Nanobody variants against isoleucyl-tRNA synthetase

Target, isoleucyl-tRNA synthetase (possibly a single domain): MSVVYVLERYAEDHNSIVAIFKYAPDVEDILNVTHLTDIDKIKDLIRNDNAHIGDSLWSLTEWTLW

Starting nanobody, numbered sequentially along the chain: EVQLVESGGGVVQPGGSLRLSCAASGFTISDYSMYWYRQAAGIERELIAAIIIGGNEAYVDSVKGRFTISRDNSENTMYLQMNSLRAEDTGLYYCARIGIEVLDGLIVRASPYSWGQGTLVTVSS

Every structure and binding verdict here comes from prediction, not measurement.

Mutant 1, with Tyr35→Asn in the binder's CDR1 and Ile98→Arg in CDR3, appears beneficial to predicted binding and becomes the reference. Ile98 rests against target Glu28, and Arg98 keeps that contact while adding salt bridges to target Asp26 and Asp29. Asn35 gives up the tyrosine's hydrogen bond to target Asn32 and most of its contact with Glu28. Charge pairing plausibly outweighs these losses, though neither mutation is tested alone.

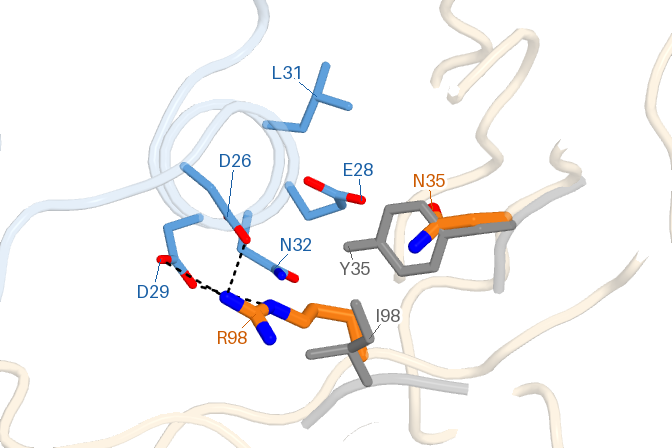
Ile98→Arg and Tyr35→Asn, with old side chains gray and new ones orange, beside target Asp26, Glu28, Asp29 and Asn32 in blue. Only one of the repeated predictions is pictured each time, with dashes for its possible hydrogen bonds; the text counts only contacts that most of the models share.

With Ile52→Phe in CDR2 and Ile100→Pro in CDR3, predicted binding suffers greatly, and mutant 2 is dropped. In the reference, Ile52 lies against target Leu31 and Ile100 only grazes the target. The mutant has no reliable placement, so crowding by the ring or distortion of the loop by proline remains a guess.

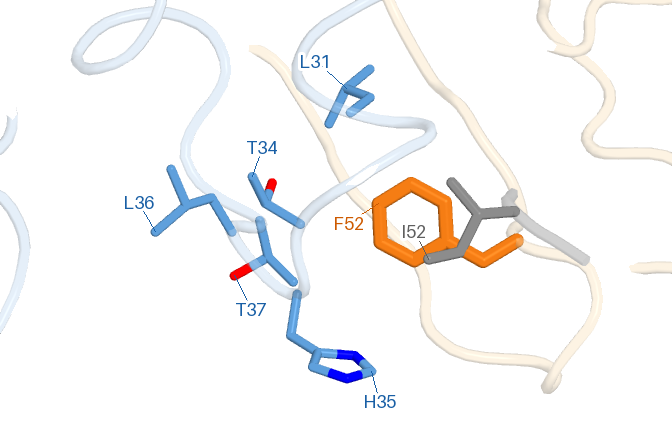
Ile52→Phe near target Leu31, His35 and Leu36.

In mutant 3, Ile100→Gln with Ala110→Arg, predicted recognition of the target is about the same, and the reference stays. Both CDR3 positions start with only marginal contact. Gln100 now hydrogen-bonds to target Asp29, while Arg110 forms salt bridges with target Asp26 and Asp29 and lies against Tyr23. The contacts do not explain why these additions bring no gain.

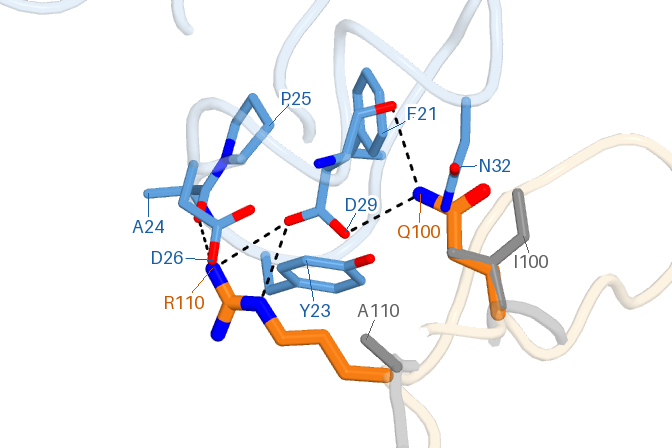
Ile100→Gln and Ala110→Arg with target Tyr23, Asp26, Asp29 and Asn32.

Ser33→Ile and Arg109→Ser make for a far worse predicted binder, so mutant 4 is set aside. Ser33 in CDR1 hydrogen-bonds to Asn32 on a target helix, whereas isoleucine can only press against that residue and Leu31. Position 109 skims target Tyr23 either way. The lost hydrogen bond may be responsible, as may the removal of positive charge near an acidic surface.

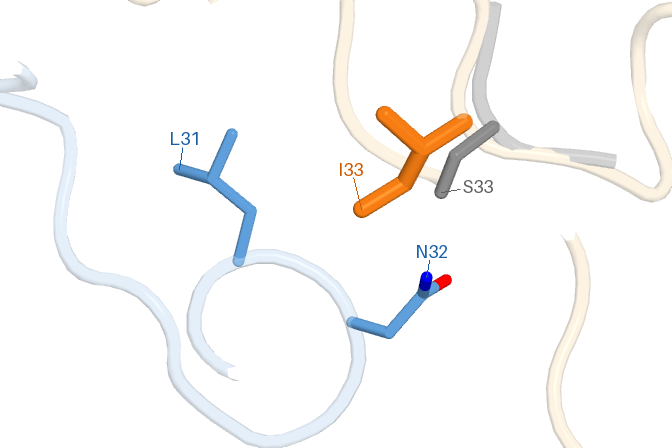
Ser33→Ile beside target Leu31 and Asn32.

When Ile107→Tyr and Ala110→Phe enter the reference, predicted binding declines, and mutant 5 is not kept. Ile107 pairs its backbone with target Ile20 and Lys22, along a short strand, and nestles against Phe21 and Tyr23. Tyr107 loses the pairing and merely leans on Ile20, while Phe110 finds no lasting contact. The larger residue at 107 probably fits this strand edge poorly.

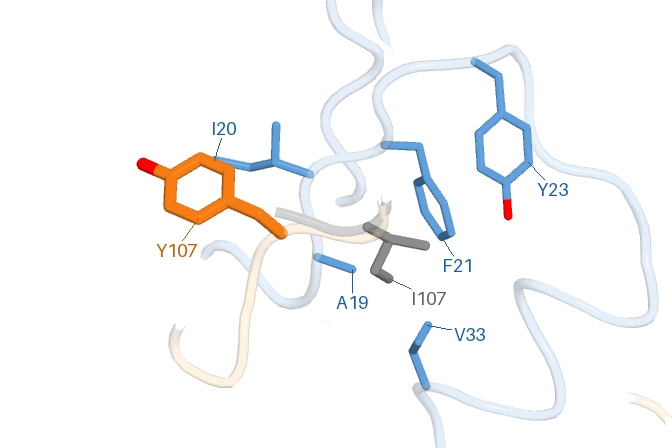
Ile107→Tyr with target Ile20, Phe21 and Tyr23.

Mutant 6 carries Ala58→Glu and Tyr113→Asp. Predicted verdict: a severely impaired binder, not retained. Ala58 sits against target Thr37 and Ile39, and Tyr113 hydrogen-bonds to target Glu28. No dependable complex emerges, but the mutations would put one carboxylate in a snug, partly hydrophobic spot and another near a like charge.

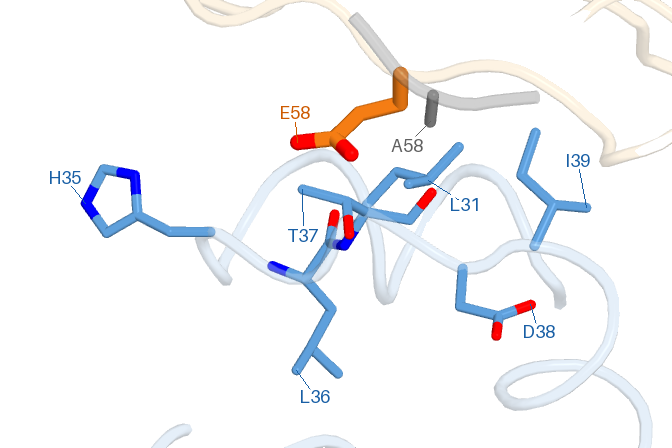
Ala58→Glu among target Leu31, Thr37 and Ile39.

Ile100→Arg with Ala110→Asp appears highly detrimental to predicted binding, and mutant 7 is discarded. Both original residues lightly brush target Tyr23 and Asp29, and the mutant's binding mode is uncertain. Asp110 may be repelled by the target's aspartates, or arginine may be too long for position 100.

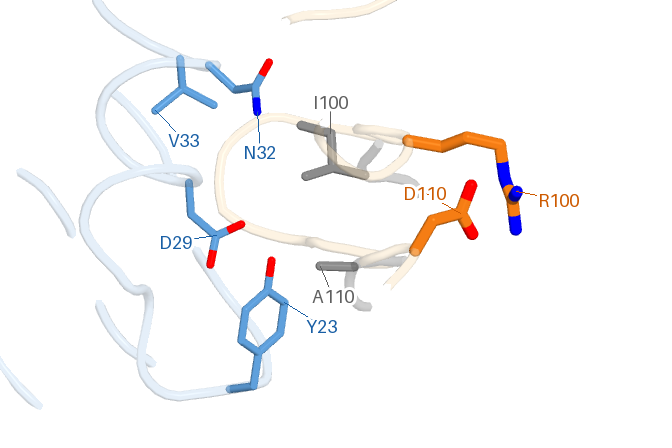
Ile100→Arg and Ala110→Asp, overlaid on the reference pose, near target Tyr23, Asp29 and Asn32.

With Asn35→Tyr and Ile100→Gln, predicted binding improves, making mutant 8 the reference. The restored tyrosine lies against target Glu28, which asparagine hardly reaches. Gln100 replaces glancing contacts with hydrogen bonds to target Asp29 and Asn32, and binder Arg98 adds a salt bridge to Glu28. An amide seems suited to this polar helix face, although the two mutations share the result.

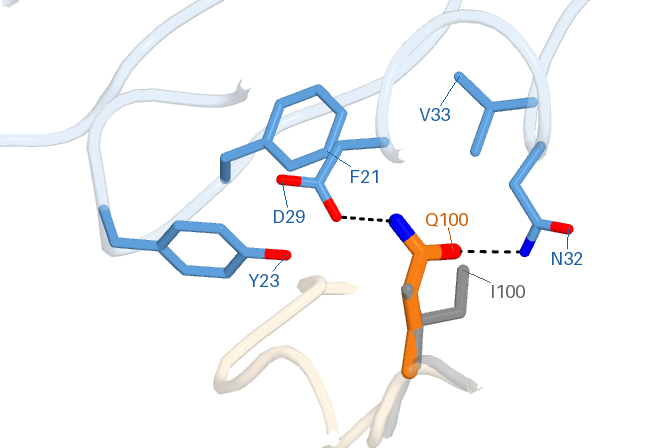
Ile100→Gln facing target Asp29, Asn32 and Val33.

In mutant 9, Ala50→Gly with Tyr59→Arg in CDR2, predicted recognition is much poorer, and the reference stands. Gly50 loses a faint contact with target Leu31, and Arg59 keeps the backbone hydrogen bonds to target Thr37 and Ile39. Binder Asn56, however, loses contacts with target His35 and Leu36. These small changes hardly explain so large a drop, unless CDR2 becomes less well supported.

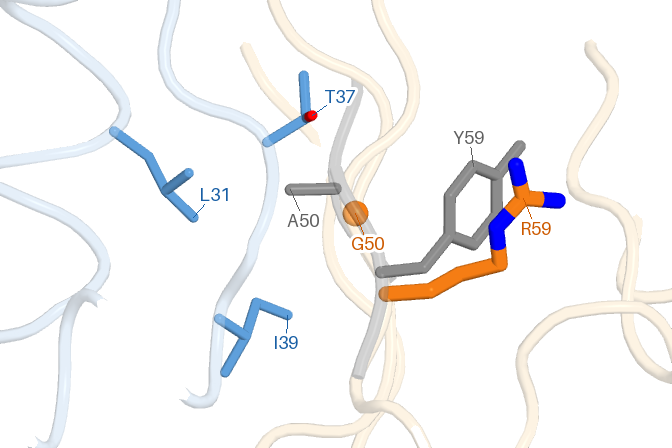
Tyr59→Arg and Ala50→Gly with target Leu31, Thr37 and Ile39.

Glu57→Gln and Ala110→Arg make for a better predicted binder, and mutant 10 takes over as the reference. Arg110 keeps alanine's contact with target Tyr23, hydrogen-bonds to the Ala24 backbone and forms salt bridges with Asp26 and Asp29. Position 57 only grazes target Thr37 before and after, but sheds a negative charge. Since Arg110 brings no net gain in mutant 3, the benefit may depend on the surrounding sequence or owe something to Gln57.

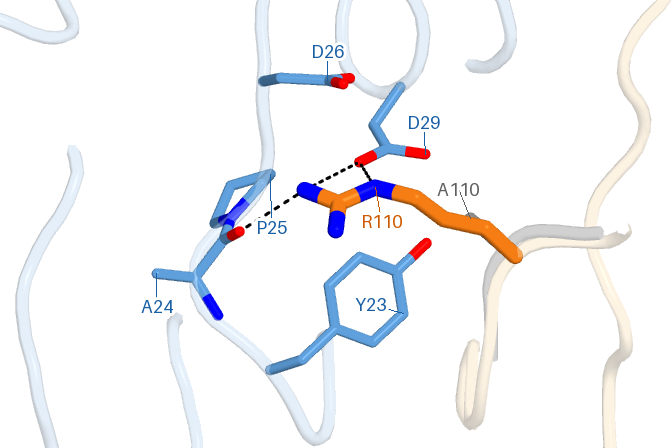
Ala110→Arg beside target Tyr23, Ala24, Asp26 and Asp29.

When Asn56→Gln and Arg98→Trp are introduced, predicted binding declines sharply, and mutant 11 is dropped. Gln56 still engages target His35 but loses the hydrogen bond to the Leu36 backbone. Trp98 rests on target Glu28 without arginine's salt bridges to Asp26 and Asp29, and binder Arg110 also loses its bridge to Asp26. Weaker charge pairing is a likely contributor.

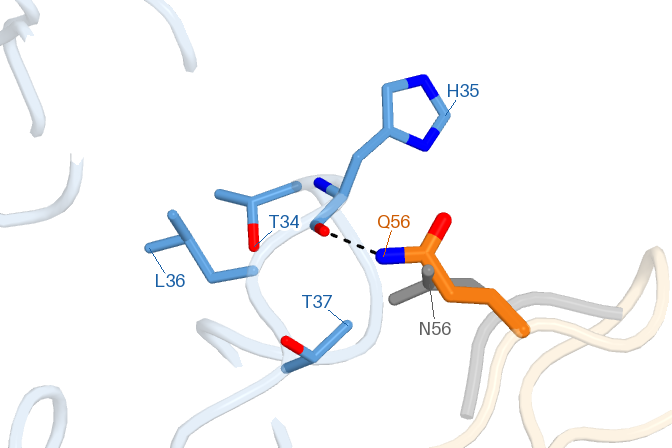
Asn56→Gln near target His35, Leu36 and Thr37.

Mutant 12 combines Asn56→Gly and Ala58→Glu. Predicted verdict: a greatly impaired binder, not kept. Its position on the target is unresolved. Glycine has no side chain to replace Asn56's hydrogen bonds to the backbone of target His35 and Leu36, and glutamate would again intrude where alanine meets target Leu31, Thr37 and Ile39.

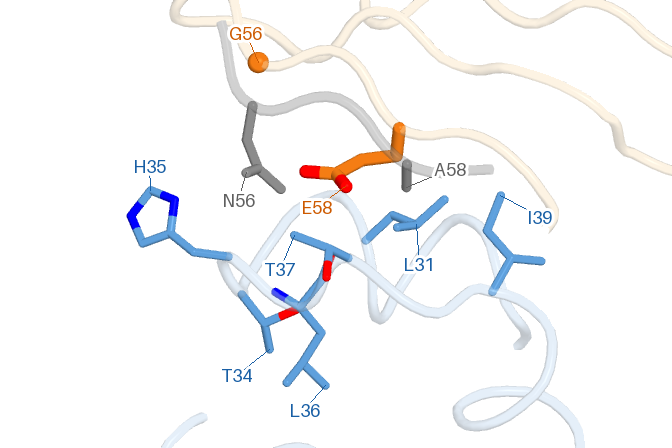
Ala58→Glu and Asn56→Gly with target Leu31, His35, Leu36, Thr37 and Ile39.

Tyr35→Lys with Ile107→Val appears strongly detrimental to predicted binding, so mutant 13 is set aside. Val107 preserves isoleucine's backbone pairing and its contacts with target Phe21 and Tyr23. Lys35 still touches target Glu28 but lacks the hydrogen bond to Asn32, and binder Asn56 loosens its hold on the target loop. The contacts point toward position 35, without clearing the smaller valine.

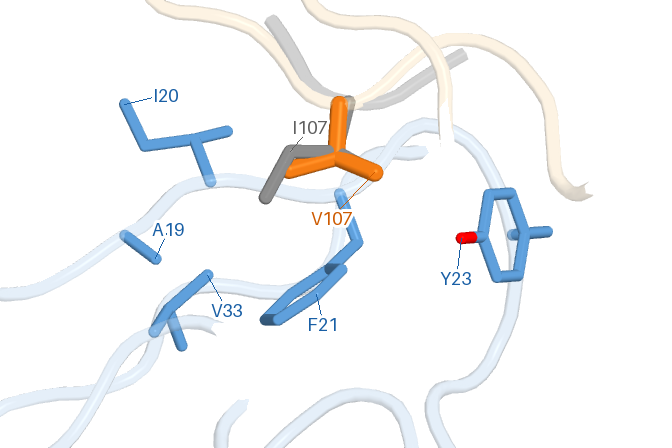
Ile107→Val beside target Ile20, Phe21 and Tyr23.

With Ile52→Phe and Val108→Phe, predicted binding suffers heavily, and mutant 14 is discarded. The original side chains lie against target Leu31 and Lys22, respectively, and the mutant cannot be placed with confidence. Phe52 is shared with mutant 2, which suggests limited room near Leu31.

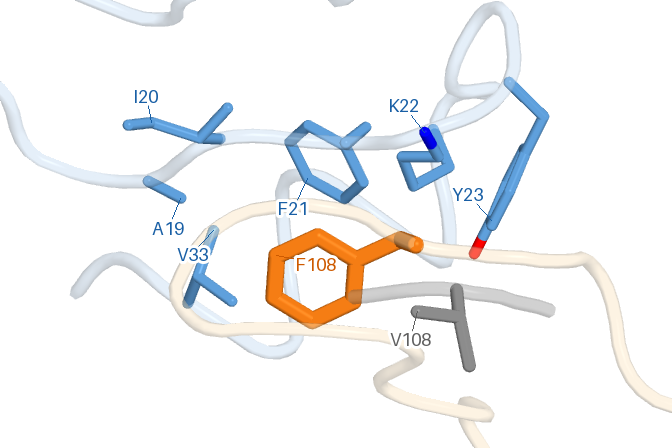
Val108→Phe, overlaid on the reference pose, near target Ile20, Phe21 and Lys22.

In mutant 15, Gln57→Leu with Arg110→Phe, predicted recognition is poorer, and the reference is unchanged. Leu57, like glutamine, scarcely reaches target Thr37. Phe110 makes no stable contact, forfeiting arginine's links to target Tyr23, Ala24, Asp26 and Asp29. That loss is the likelier cause, as a neutral ring cannot replace salt bridges.

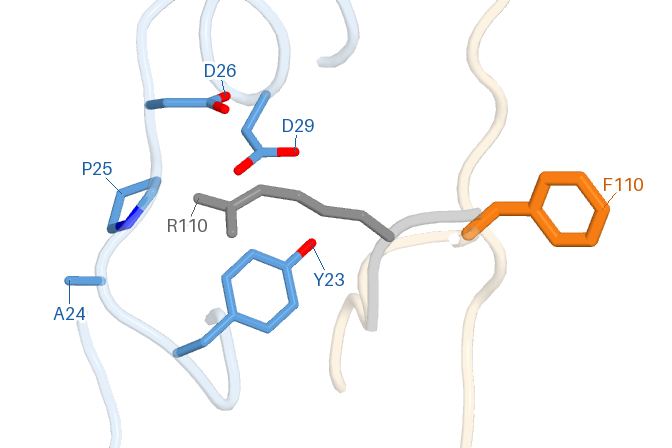
Arg110→Phe with target Tyr23, Ala24, Asp26 and Asp29.

Ala58→Tyr and Ile107→Met make for a much worse predicted binder, and mutant 16 is not retained. There is no trustworthy complex to inspect. Tyrosine probably overfills alanine's place against target Leu31, Thr37 and Ile39, and flexible methionine may support the strand pairing less well than isoleucine.

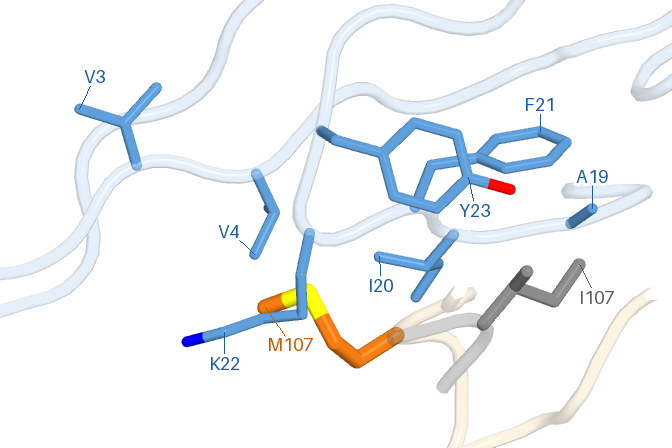
Ile107→Met, overlaid on the reference pose, near target Ile20, Phe21, Lys22 and Tyr23.

When Ala50→Tyr and Arg98→Lys enter the reference, predicted binding falls steeply, and mutant 17 is dropped. Its placement is also uncertain. Tyrosine adds bulk where alanine just reaches target Leu31, while lysine keeps the charge but may not span target Asp26 and Asp29 as arginine does. Either could account for the result.

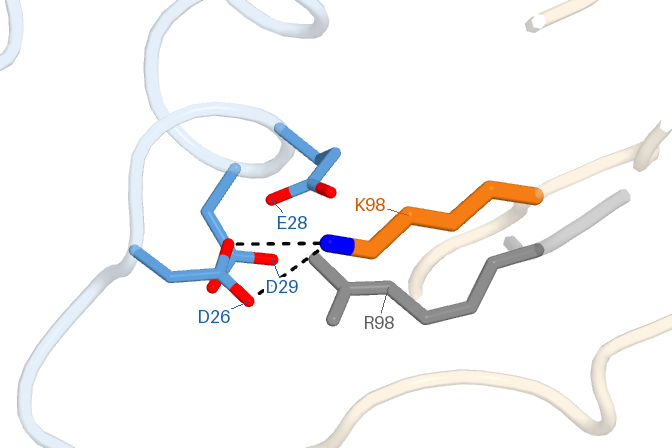
Arg98→Lys beside target Asp26, Glu28 and Asp29.

Mutant 18 carries Gln100→Arg and Arg110→Ser. Predicted verdict: a severely impaired binder, not kept. Arg100 loses glutamine's hydrogen bonds to target Asp29 and only skims Asn32 and Val33. Ser110 retains none of arginine's steady contacts, including the salt bridges. Net charge is unchanged, so where the arginine sits seems to matter.

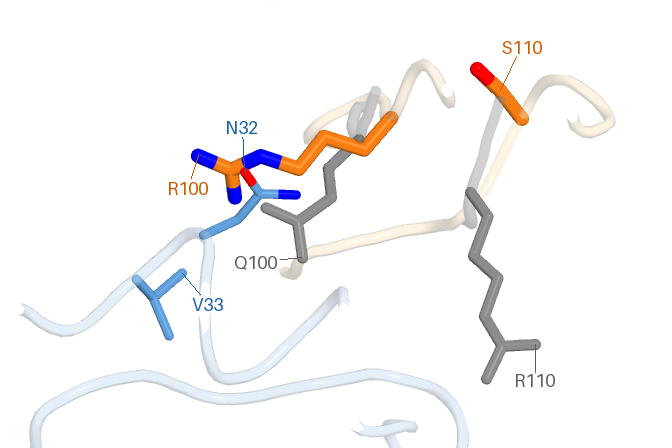
Arg110→Ser and Gln100→Arg, with the reference overlaid on the mutant's pose, near target Asn32 and Val33.

The best design overall is mutant 10, predicted to bind far better than the start. It differs by Glu57→Gln, Ile98→Arg, Ile100→Gln and Ala110→Arg.

Final sequence: EVQLVESGGGVVQPGGSLRLSCAASGFTISDYSMYWYRQAAGIERELIAAIIIGGNQAYVDSVKGRFTISRDNSENTMYLQMNSLRAEDTGLYYCARRGQEVLDGLIVRRSPYSWGQGTLVTVSS

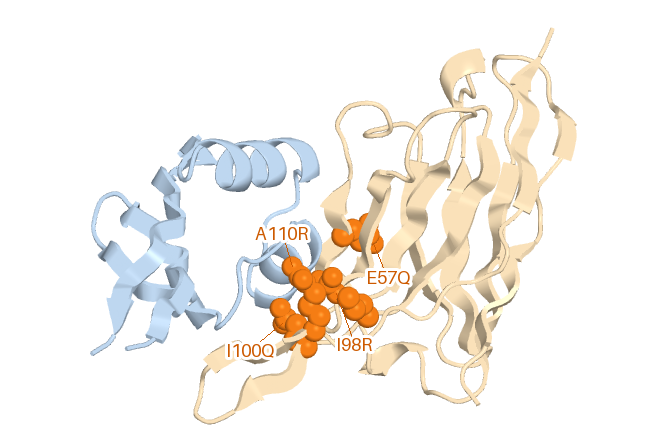
The final complex, with the target pale blue, the binder pale orange and side chains that differ from the start as orange spheres.

The predictions favor a binder that meets the target's acidic patch with well-placed positive charges and hydrogen bonds. Binder Arg98 and Arg110 pair with target Asp26 and Asp29, and a neutral Gln100 bonds to Asp29. Binder Ser33 and Tyr35 hydrogen-bond to target Asn32, as binder Tyr37 and Tyr113 do to target Glu28.

On either side, they favor backbone pairing and compact hydrophobic side chains. Binder Ile107 pairs with target Ile20 and Lys22, and binder Tyr59 with target Thr37 and Ile39, while the Asn56 amide holds the target loop at His35 and Leu36. Alanines at binder positions 50 and 58 and isoleucine at 52 suit the surface around target Leu31.

Because the mutations come in pairs, each single-position preference is an inference. With that limit, the predictions argue against aromatic rings at binder positions 50, 52, 58, 98, 107 and 110, acidic residues at 58, 110 and 113, and moving the arginine from 110 to 100.